# Mutating a nanobody against a DUF4166 domain-containing protein

Target, a DUF4166 domain-containing protein from Gammaproteobacteria: MNRRKPCSCFRKLLSLNVLPAQEITMTSNIVKNWFANDFSKLAPELQALHQYGGKLVGKVDVVLGTGIAGILGKRLQAKLNLPPVGTNDLCVTISHSDVGLHWDRKFNNTTEMKSTFEPIKTIKDGYWIEKTGPLQMKLTVDIKDHGWYWRCLSFSLFGVLLPVWMFPKSKAYKYIEEGGYKFYVGFEAPVIGLLLSYSGTLQKQ

Starting binder, a nanobody (VHH) of 115 residues: QVQLVESGGGLVQAGGSLRLSCAASGFTDTIKKMAWYRQAPGKEREWVAAIYTEDDYTKYADSVKGRFTISRDNAKNTVYLQMNSLKPEDTAVYYCYVRTYSDYWGQGTQVTVSA

Folding the sequences together gives this model.
């Protein structure tokens, strides 16, 4: 009778989507390849997490804007399947496939928000395509103080292109501080201000 | 209403070539990505090649780089996979894939590469 469940640990080490053929998986990392020479500028923990995947657990704080911004923010909260305003539990499973990077978020062990990120070309002349529910975004990355700062180039909702000014530039970011994985995602509109943000600190499992 | 029709599969000797076609019709939303996947018996479906319609950027799985070429005809919403230097390991059902903000799959076409 096995007290340890090697199948679970074994499954994390040997994802069929990550290792479809032993002869090719070690030479091709889609995240590292997109950053090219700039990958080494990221904090080592960010490099490892995005190259090999992993699991992050911790808390997320969901914040709405005030007034009209809060009303719009609450509609966006529902469309993104975010948990209630305030502090919630968050577990993120990060994995790879041949075509992209996968971020599977689970809030309060119940509600899921899944994102896929497909790299196009490289950091010099390319971008990432993110798909999260009905949202699709074209993103690039600024590296700042060894952190990863998303910059939105365009986005659409249900296939309709929306003005990029509705989503903040450099307001979706992640970095390492005191051994913790810190992140922020905010949605702002000009004049109106913050619609919605979620942020927190996660630890690698 | 939406249809993906694959053609061009068949039997070929190792070292030979085949060209797969997939005609996409009935789409009301802008097609953003077209791709080919394949599934060999007893294996999971795996990605082979993709083309992104905004700039015709192409990507290939390492196992087919240099041998396979993905292309498309913008006017006809048709994607092609030129497969050269075929190996027995390339034997699989090949599926056409199209993405708008939703995912669409073809029925598949069999490619068999004999030794």
């Amino acid at each position: 009778m096995n007290r340890r469940k090697p199948c679970s640990c074994f499954r994390k080490l040997l994802s069929l989507n990550v290792l479809p053929a032993q002869e090719i998986t070690m030479t091709s990392n889609i995240v590292k390849n997109w950053f090219a020479n700039d990958f080494s500028k990221l904090a080592p923990e960010l490099q490892a997490l995005h190259q090999y995947g992993g699991k992050l657990v911790g808390k997320v704080d969901v914040v709405l804007g005030t007034g009209i911004a809060g009303i719009l923010g609450k509609r966006l909260q529902a469309k993104l399947n975010l948990p209630p305003v305030g502090t919630n539990d968050l577990c993120v499973t990060i994995s790879h496939s041949d075509v992209g990077l996968h971020w599977d978020r689970k809030f309060n062990n119940t509600t899921e928000m899944k994102s896929t990120f497909e790299p196009i070309k490289t950091i010099k002349d390319g971008y990432w395509i993110e798909k999260t529910g009905p949202l699709q975004m074209k993103l690039t990355v600024d590296i700042k103080d060894h952190g990863w700062y998303w910059r939105c180039l365009s986005f659409s909702l249900f296939g309709v292109l929306l003005p990029v000014w509705m989503f903040p530039k450099s307001k979706a970011y992640k970095y390492i501080e005191e051994g913790g994985y810190k992140f922020y995602v905010g949605f702002e509109a000009p004049v109106i201000g913050l619609l919605l943000s979620y942020s927190g600190t996660l630890q690698k499992q | 209403q939406v249809q993906l029709v694959e053609s061009g599969g068949g039997l070929v000797q190792a070292g030979g070539s085949l060209r797969l076609s997939c005609a996409a019709s009935g789409f009301t939303d802008t097609i953003k990505k077209m791709a080919w996947y394949r599934q060999a018996p007893g294996k999971e479906r795996e990605w082979v090649a993709a083309i992104y319609t905004e700039d015709d950027y192409t990507k290939y799985a390492d196992s087919v780089k240099g041998r396979f070429t993905i292309s498309r005809d913008n006017a006809k919403n048709t994607v092609y996979l030129q497969m050269n230097s075929l190996k027995p390991e390339d034997t699989a059902v090949y599926y056409c894939y199209v993405r708008t903000y939703s995912d669409y799959w073809g029925q598949g076409t069999q490619v068999t590469v004999s030794a």

The site on the target combined strand residues, including E118, I120, Y127, I129, K131 and K138, with loop residues such as V99, K121, F158 and G159. Numbering runs sequentially along each chain, without an antibody scheme. All structures and effects on binding came from computational prediction, not from laboratory tests.

Each step mutated the parent sequence, meaning the best binder so far, which changed only when a variant outperformed it.

## Step 1. D55N and Y101R

Binder D55, in CDR2, formed a salt bridge with target K121. Y101, in CDR3, packed on target F158 and G159 and made a backbone hydrogen bond to K131. With D55N and Y101R, predicted binding deteriorated relative to the parent sequence.

N55 traded the salt bridge for a hydrogen bond to target Y127, while R101 kept the packing but lost the bond to K131. Either loss could have been responsible.

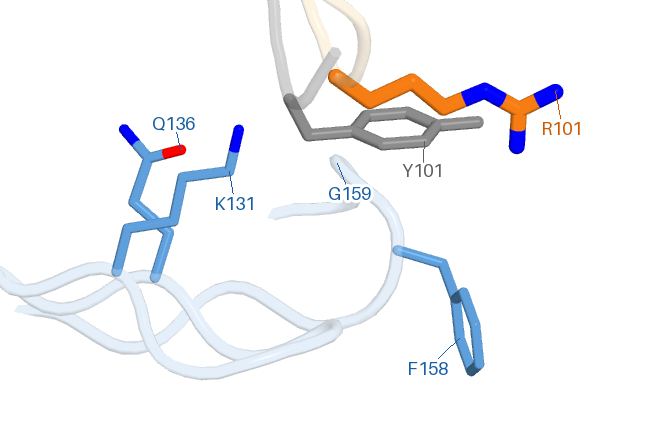
Binder Y101R near target K131, Q136, F158 and G159, with the old side chain gray, the new one orange and target residues blue. These views use one predicted model apiece and draw its polar contacts as dashes; the text goes by what most predictions agree on, which may be fewer bonds.

## Step 2. D29L and D55N

Binder D29, in CDR1, had no steady target contact, and D55 paired with target K121. When D29L and D55N were introduced, predicted affinity rose, and the variant became the parent sequence.

L29 grazed target F158, and N55 again bonded to Y127. Leucine may have suited that aromatic neighbor better than a carboxylate did. Since both steps shared D55N, Y101R now seemed the likelier liability in step 1.

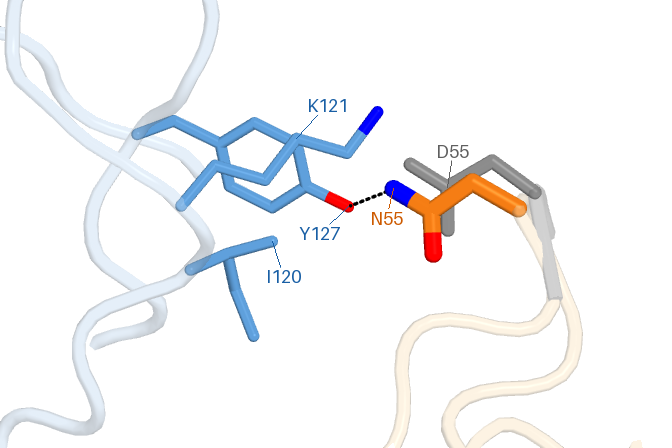
Binder D55N near target I120, K121 and Y127.

## Step 3. Y52D and Y101R

Binder Y52, in CDR2, hydrogen-bonded to target E118 and packed on I120 and I129, while Y101 lay against F158 and G159. Together, Y52D and Y101R made predicted binding much weaker.

No reliable docking emerged. Aspartate probably removed hydrophobic cover and brought a like charge toward target E118, compounding any cost of Y101R.

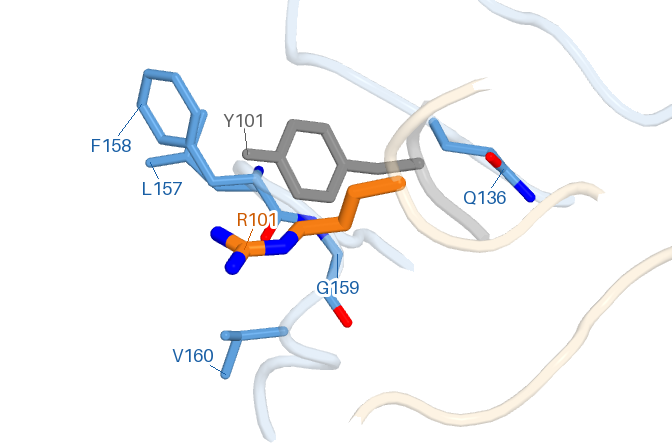
Binder Y101R, overlaid on the earlier pose, near target Q136, L157, F158, G159 and V160.

## Step 4. L29P and N55D

Binder L29 brushed target F158, and N55 bonded to Y127. With L29P and N55D, binding was expected to stay about level with the parent sequence, which was retained.

P29 lightly touched target F158 and G159, and D55 engaged both K121 and Y127. Both positions appeared tolerant, although opposing effects could have canceled.

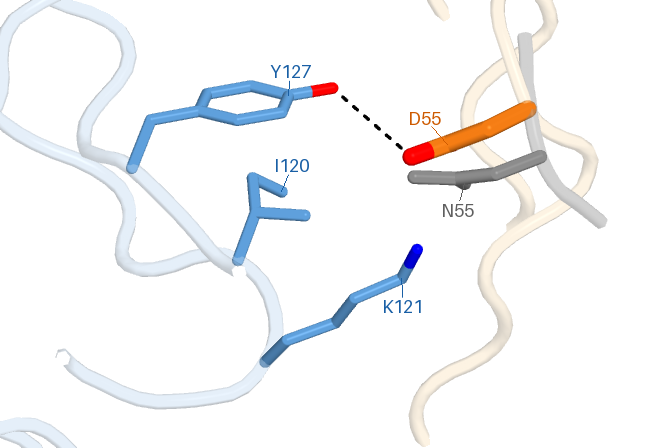
Binder N55D near target I120, K121 and Y127.

## Step 5. Y57H and T100S

Binder Y57, in CDR2, packed on target I120 and K121, whereas T100, in CDR3, only skimmed Q136. The Y57H and T100S variant was predicted to bind far more weakly than the parent sequence.

Its position on the target was uncertain. The smaller, more polar histidine may have covered I120 poorly, but the loss of the threonine methyl group was not tested separately.

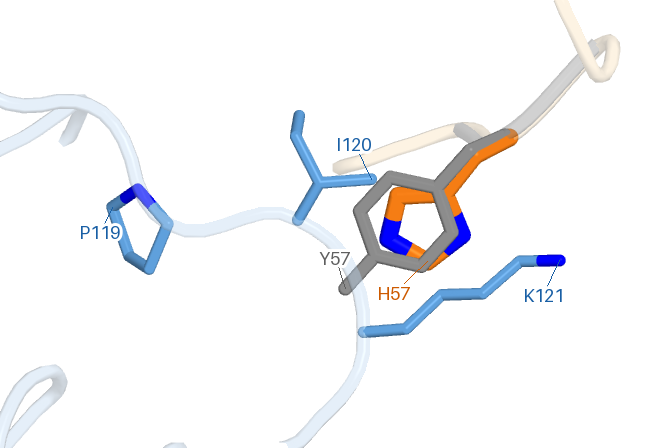
Binder Y57H, overlaid on the earlier pose, near target P119, I120 and K121.

## Step 6. E54D and D103L

Binder E54, in CDR2, formed a salt bridge with target K138, and D103, in CDR3, formed one with K131. The modelled complex carrying E54D and D103L held together much less tightly.

No convincing arrangement was found. Aspartate kept the charge but shortened the reach, and leucine removed the charge, so both lysines may have lost their partners.

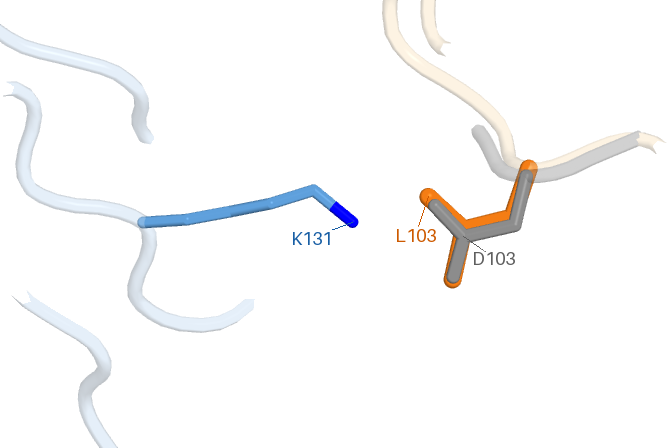
Binder D103L, overlaid on the earlier pose, near target K131.

## Step 7. R99Q and S102L

In CDR3, binder R99 formed a salt bridge with target E118 and packed on K131, while S102 made no lasting contact. With R99Q and S102L, predicted binding improved, and both mutations entered the parent sequence.

Q99 kept only the packing, and L102 also stayed clear of the target. The contacts did not explain the gain.

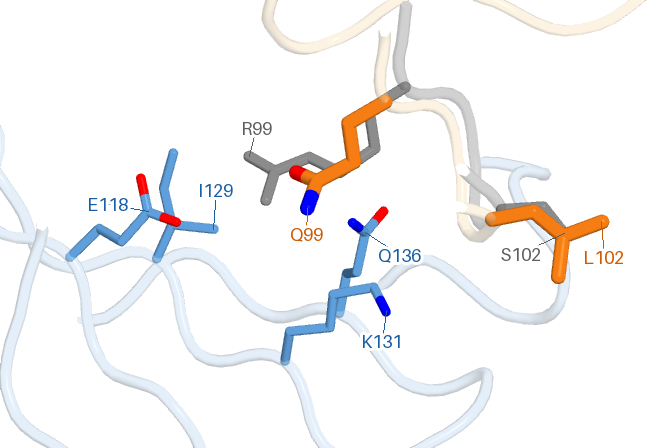
Binder R99Q and S102L, shown with target E118, I129, K131 and Q136.

## Step 8. Y52F and Y101H

Binder Y52 bonded to target E118 and covered I120 and I129. Y101 packed on target P134, F158 and G159, with its backbone bonded to K131. When Y52F and Y101H were put in, computed affinity fell sharply.

The binder could not be placed with confidence. Phenylalanine lacked the hydroxyl to bond with E118 and histidine offered less packing surface; either might have mattered.

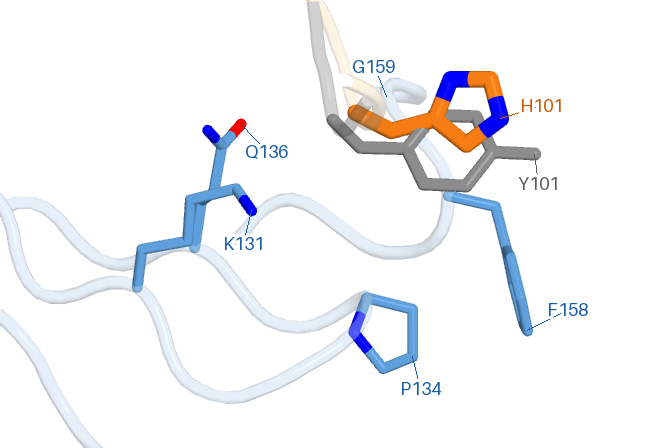
Binder Y101H, overlaid on the earlier pose, near target K131, P134, Q136, F158 and G159.

## Step 9. K59M and Q99H

Binder K59, in CDR2, hydrogen-bonded to the backbone of target V99 and P119, and binder Q99 rested on target K131. K59M and Q99H made modelled binding far weaker.

No dependable pose resulted. Methionine resembles lysine in shape but has no amine to donate to backbone carbonyls, a plausible cause, although histidine might also have fitted badly.

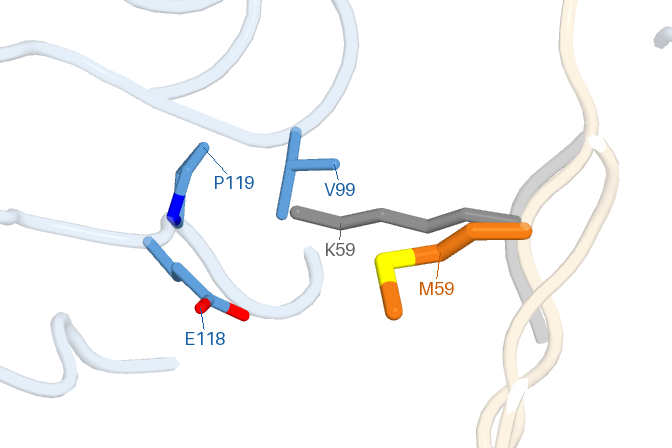
Binder K59M, overlaid on the earlier pose, near target V99, E118 and P119.

## Step 10. Y52I and Y57W

Binder Y52 and Y57 both packed on target I120, with Y52 also bonding to E118. Once Y52I and Y57W were included, binding was expected to decrease greatly.

The docking was unresolved. Isoleucine could not form the side-chain hydrogen bond, and tryptophan may have been the wrong shape. Hydrophobic character alone seemed insufficient here.

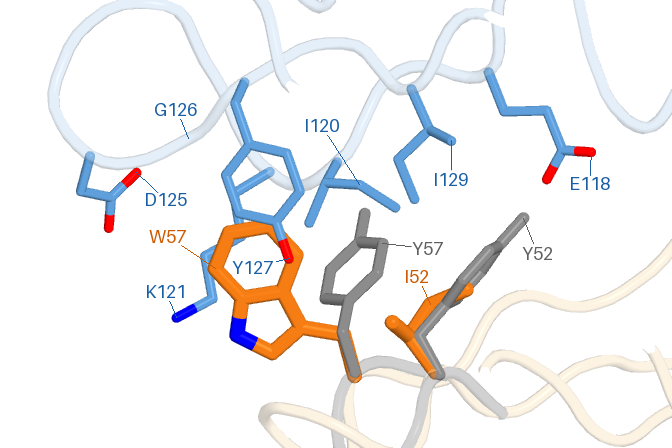
Binder Y52I and Y57W, overlaid on the earlier pose, near target E118, I120, K121, Y127 and I129.

## Step 11. Y57D and D103N

Binder Y57 lay on target I120 and K121, while D103 by now barely reached K131. The Y57D and D103N variant showed much weaker predicted binding than the parent sequence.

It had no trustworthy pose. Because D103 made so little contact, replacing the ring over I120 with a small charged group was the likelier cause.

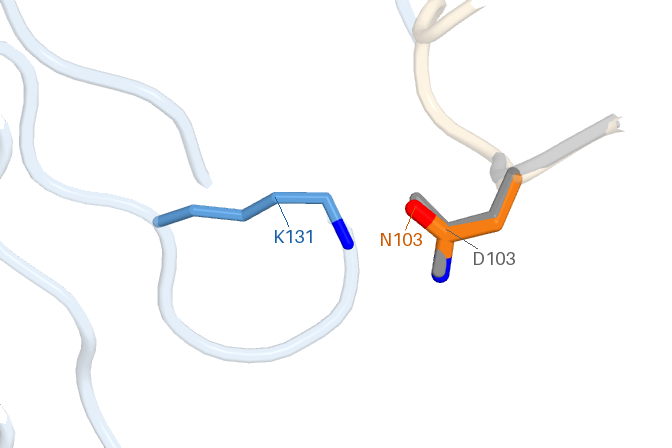
Binder D103N, overlaid on the earlier pose, near target K131.

## Step 12. Y57F and Y101F

Binder Y57 covered target I120 and K121, and Y101 covered P134, F158 and G159. With Y57F and Y101F, the complex was predicted to be far less tightly bound.

Its geometry remained uncertain, although only the hydroxyls had been removed. At least one apparently mattered, for reasons the parent sequence's contacts did not reveal.

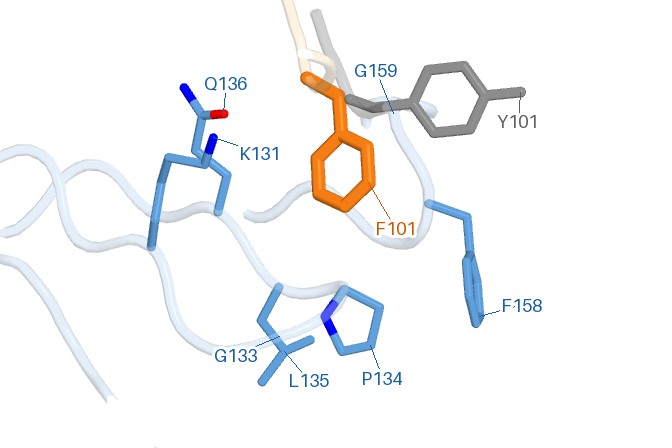
Binder Y101F near target K131, P134, Q136, F158 and G159.

## Step 13. K32L and Q99R

Binder K32, in CDR1, hydrogen-bonded to target S156, and Q99 packed on K131. With K32L and Q99R, predicted binding remained about the same, so the parent sequence stood.

L32 lost that bond and just touched target Q136, while R99 regained the salt bridge to E118. The loss and gain may have offset each other.

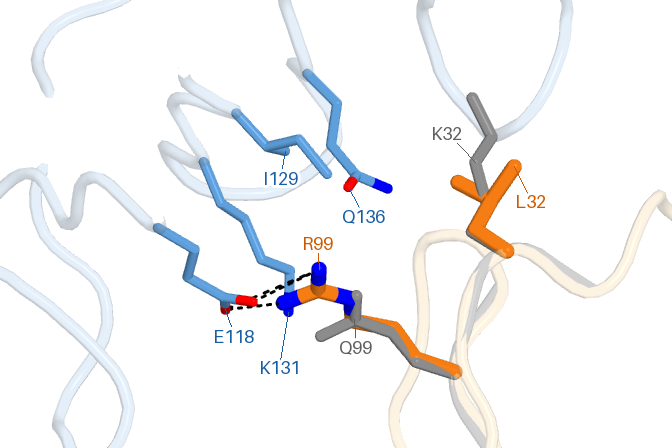
Binder Q99R and K32L, with the old binder overlaid on the new pose, shown with target E118, I129, K131 and Q136.

## Step 14. Y57F and Y101D

Binder Y57 packed on target I120 and K121, and Y101 met K131, P134, F158 and G159. When Y57F was combined with Y101D, predicted affinity dropped steeply.

F57 preserved its packing, but D101 touched only target G159. Hydrogen bonds from binder K32 to target S156, and from the binder T100 backbone to target Q136, also disappeared. Losing the ring at 101 probably loosened this side of the interface, though Y57F could have contributed.

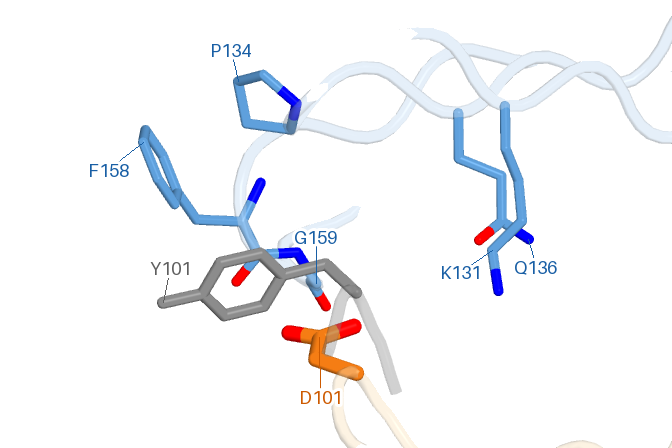
Binder Y101D near target K131, P134, Q136, F158 and G159.

## Step 15. Y52Q and Q99I

Binder Y52 engaged target E118, I120 and I129, and Q99 leaned on K131. Y52Q and Q99I made computed binding much weaker.

No clear binding mode emerged. Glutamine can donate a hydrogen bond but probably could not replace the ring against the isoleucines. Branching at binder position 99 may have added to the cost.

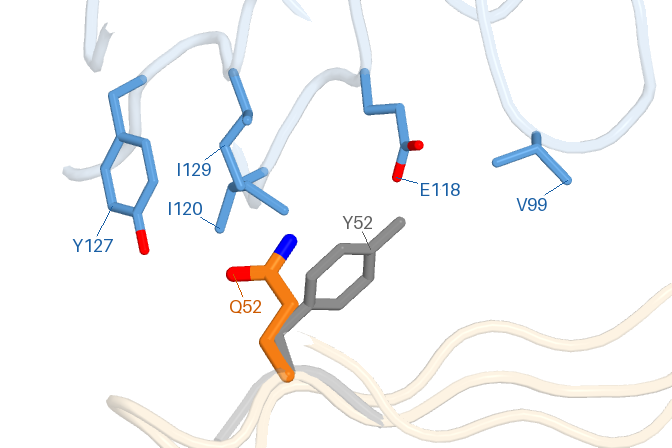
Binder Y52Q, overlaid on the earlier pose, near target V99, E118, I120, Y127 and I129.

## Step 16. L29M and E54W

Binder L29 lightly contacted target F158, G159 and V160, while E54 paired with K138. With L29M and E54W, binding was expected to decrease markedly.

The model could not settle on a complex. Position 29 had accepted varied residues, so suspicion fell on the bulky, neutral tryptophan. As in step 6, a glutamate long enough to reach K138 had been lost.

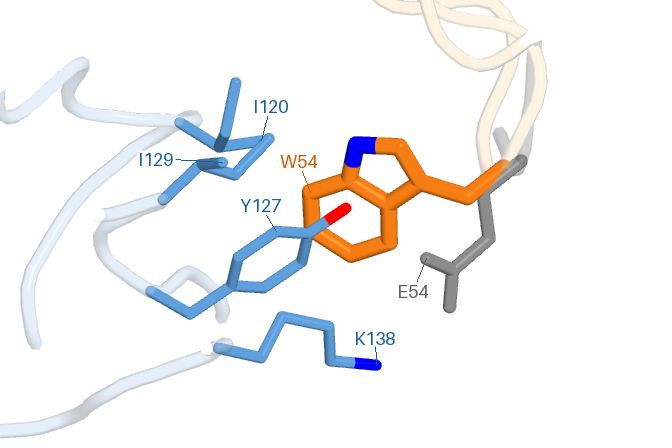
Binder E54W, overlaid on the earlier pose, near target I120, Y127, I129 and K138.

## Step 17. N55E and Q99R

Binder N55 bonded to target Y127, and Q99 packed on K131. The N55E and Q99R variant was predicted to bind more strongly and became the parent sequence.

E55 kept the hydrogen bond, packed on target I120 and Y127, and formed a salt bridge with K138. R99 again paired with target E118. Glutamate's extra length probably enabled its new contacts, but neither mutation was tested alone.

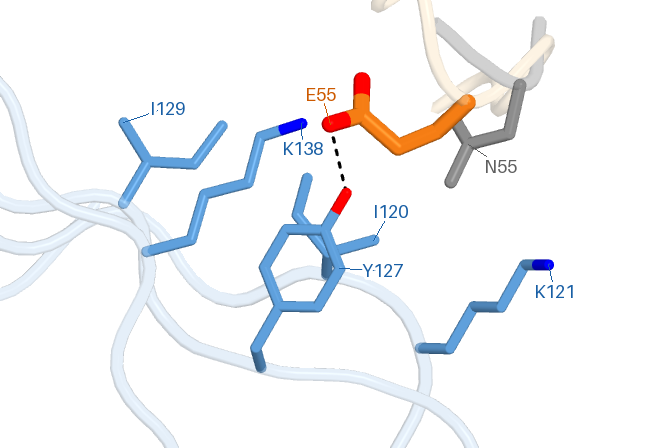
Binder N55E near target I120, K121, Y127, I129 and K138.

## Step 18. Y57Q and Y101S

Binder Y57 packed on target I120 and K121 and hydrogen-bonded to the K121 backbone, while Y101 packed on P134, F158 and G159. The modelled complex with Y57Q and Y101S was much less tightly bound.

No credible pose remained. Both replacements could form hydrogen bonds, but neither offered the broad, flat surface these patches seemed to require.

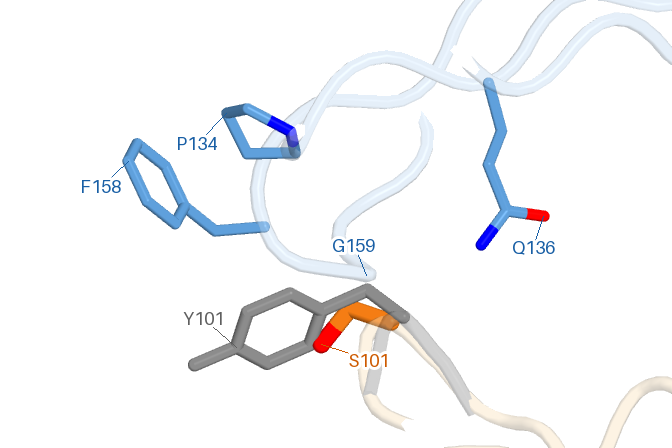
Binder Y101S, overlaid on the earlier pose, near target P134, Q136, F158 and G159.

## The resulting design

The best design overall came from step 17: QVQLVESGGGLVQAGGSLRLSCAASGFTLTIKKMAWYRQAPGKEREWVAAIYTEEDYTKYADSVKGRFTISRDNAKNTVYLQMNSLKPEDTAVYYCYVRTYLDYWGQGTQVTVSA

It differed from the start by D29L, D55E and S102L, with arginine restored at 99. Its predicted binding was far better than the starting binder's, although confidence in the interface was only moderate.

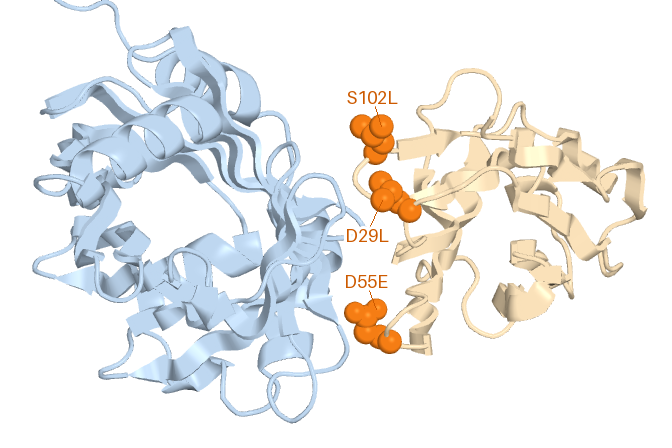
The final complex, with the target pale blue, the binder pale orange and side chains that differ from the start as orange spheres.

## What the target wanted from a binder

The predictions favored three binder tyrosines: Y52 bonding to target E118 over I120 and I129, Y57 covering I120 and K121, and Y101 lying on P134, F158 and G159. Every variant that replaced one fared worse, even with another aromatic residue, although mutations always came in pairs.

Around these rings, the favored design placed long acidic side chains, E54 and E55, at target K138, and basic ones, K33 and R99, at target E118. Binder K59 and the T100 backbone bonded to target P119 and Q136, respectively, and framework W47 packed on target D98 and V99. Binder K33 and W47 were never varied.

Binder positions 29, 55 and 99 allowed some choice, and leucine at 102 was accepted without a steady contact. The predictions argued against replacing the three tyrosines, shortening or neutralizing E54, or removing the amine of K59.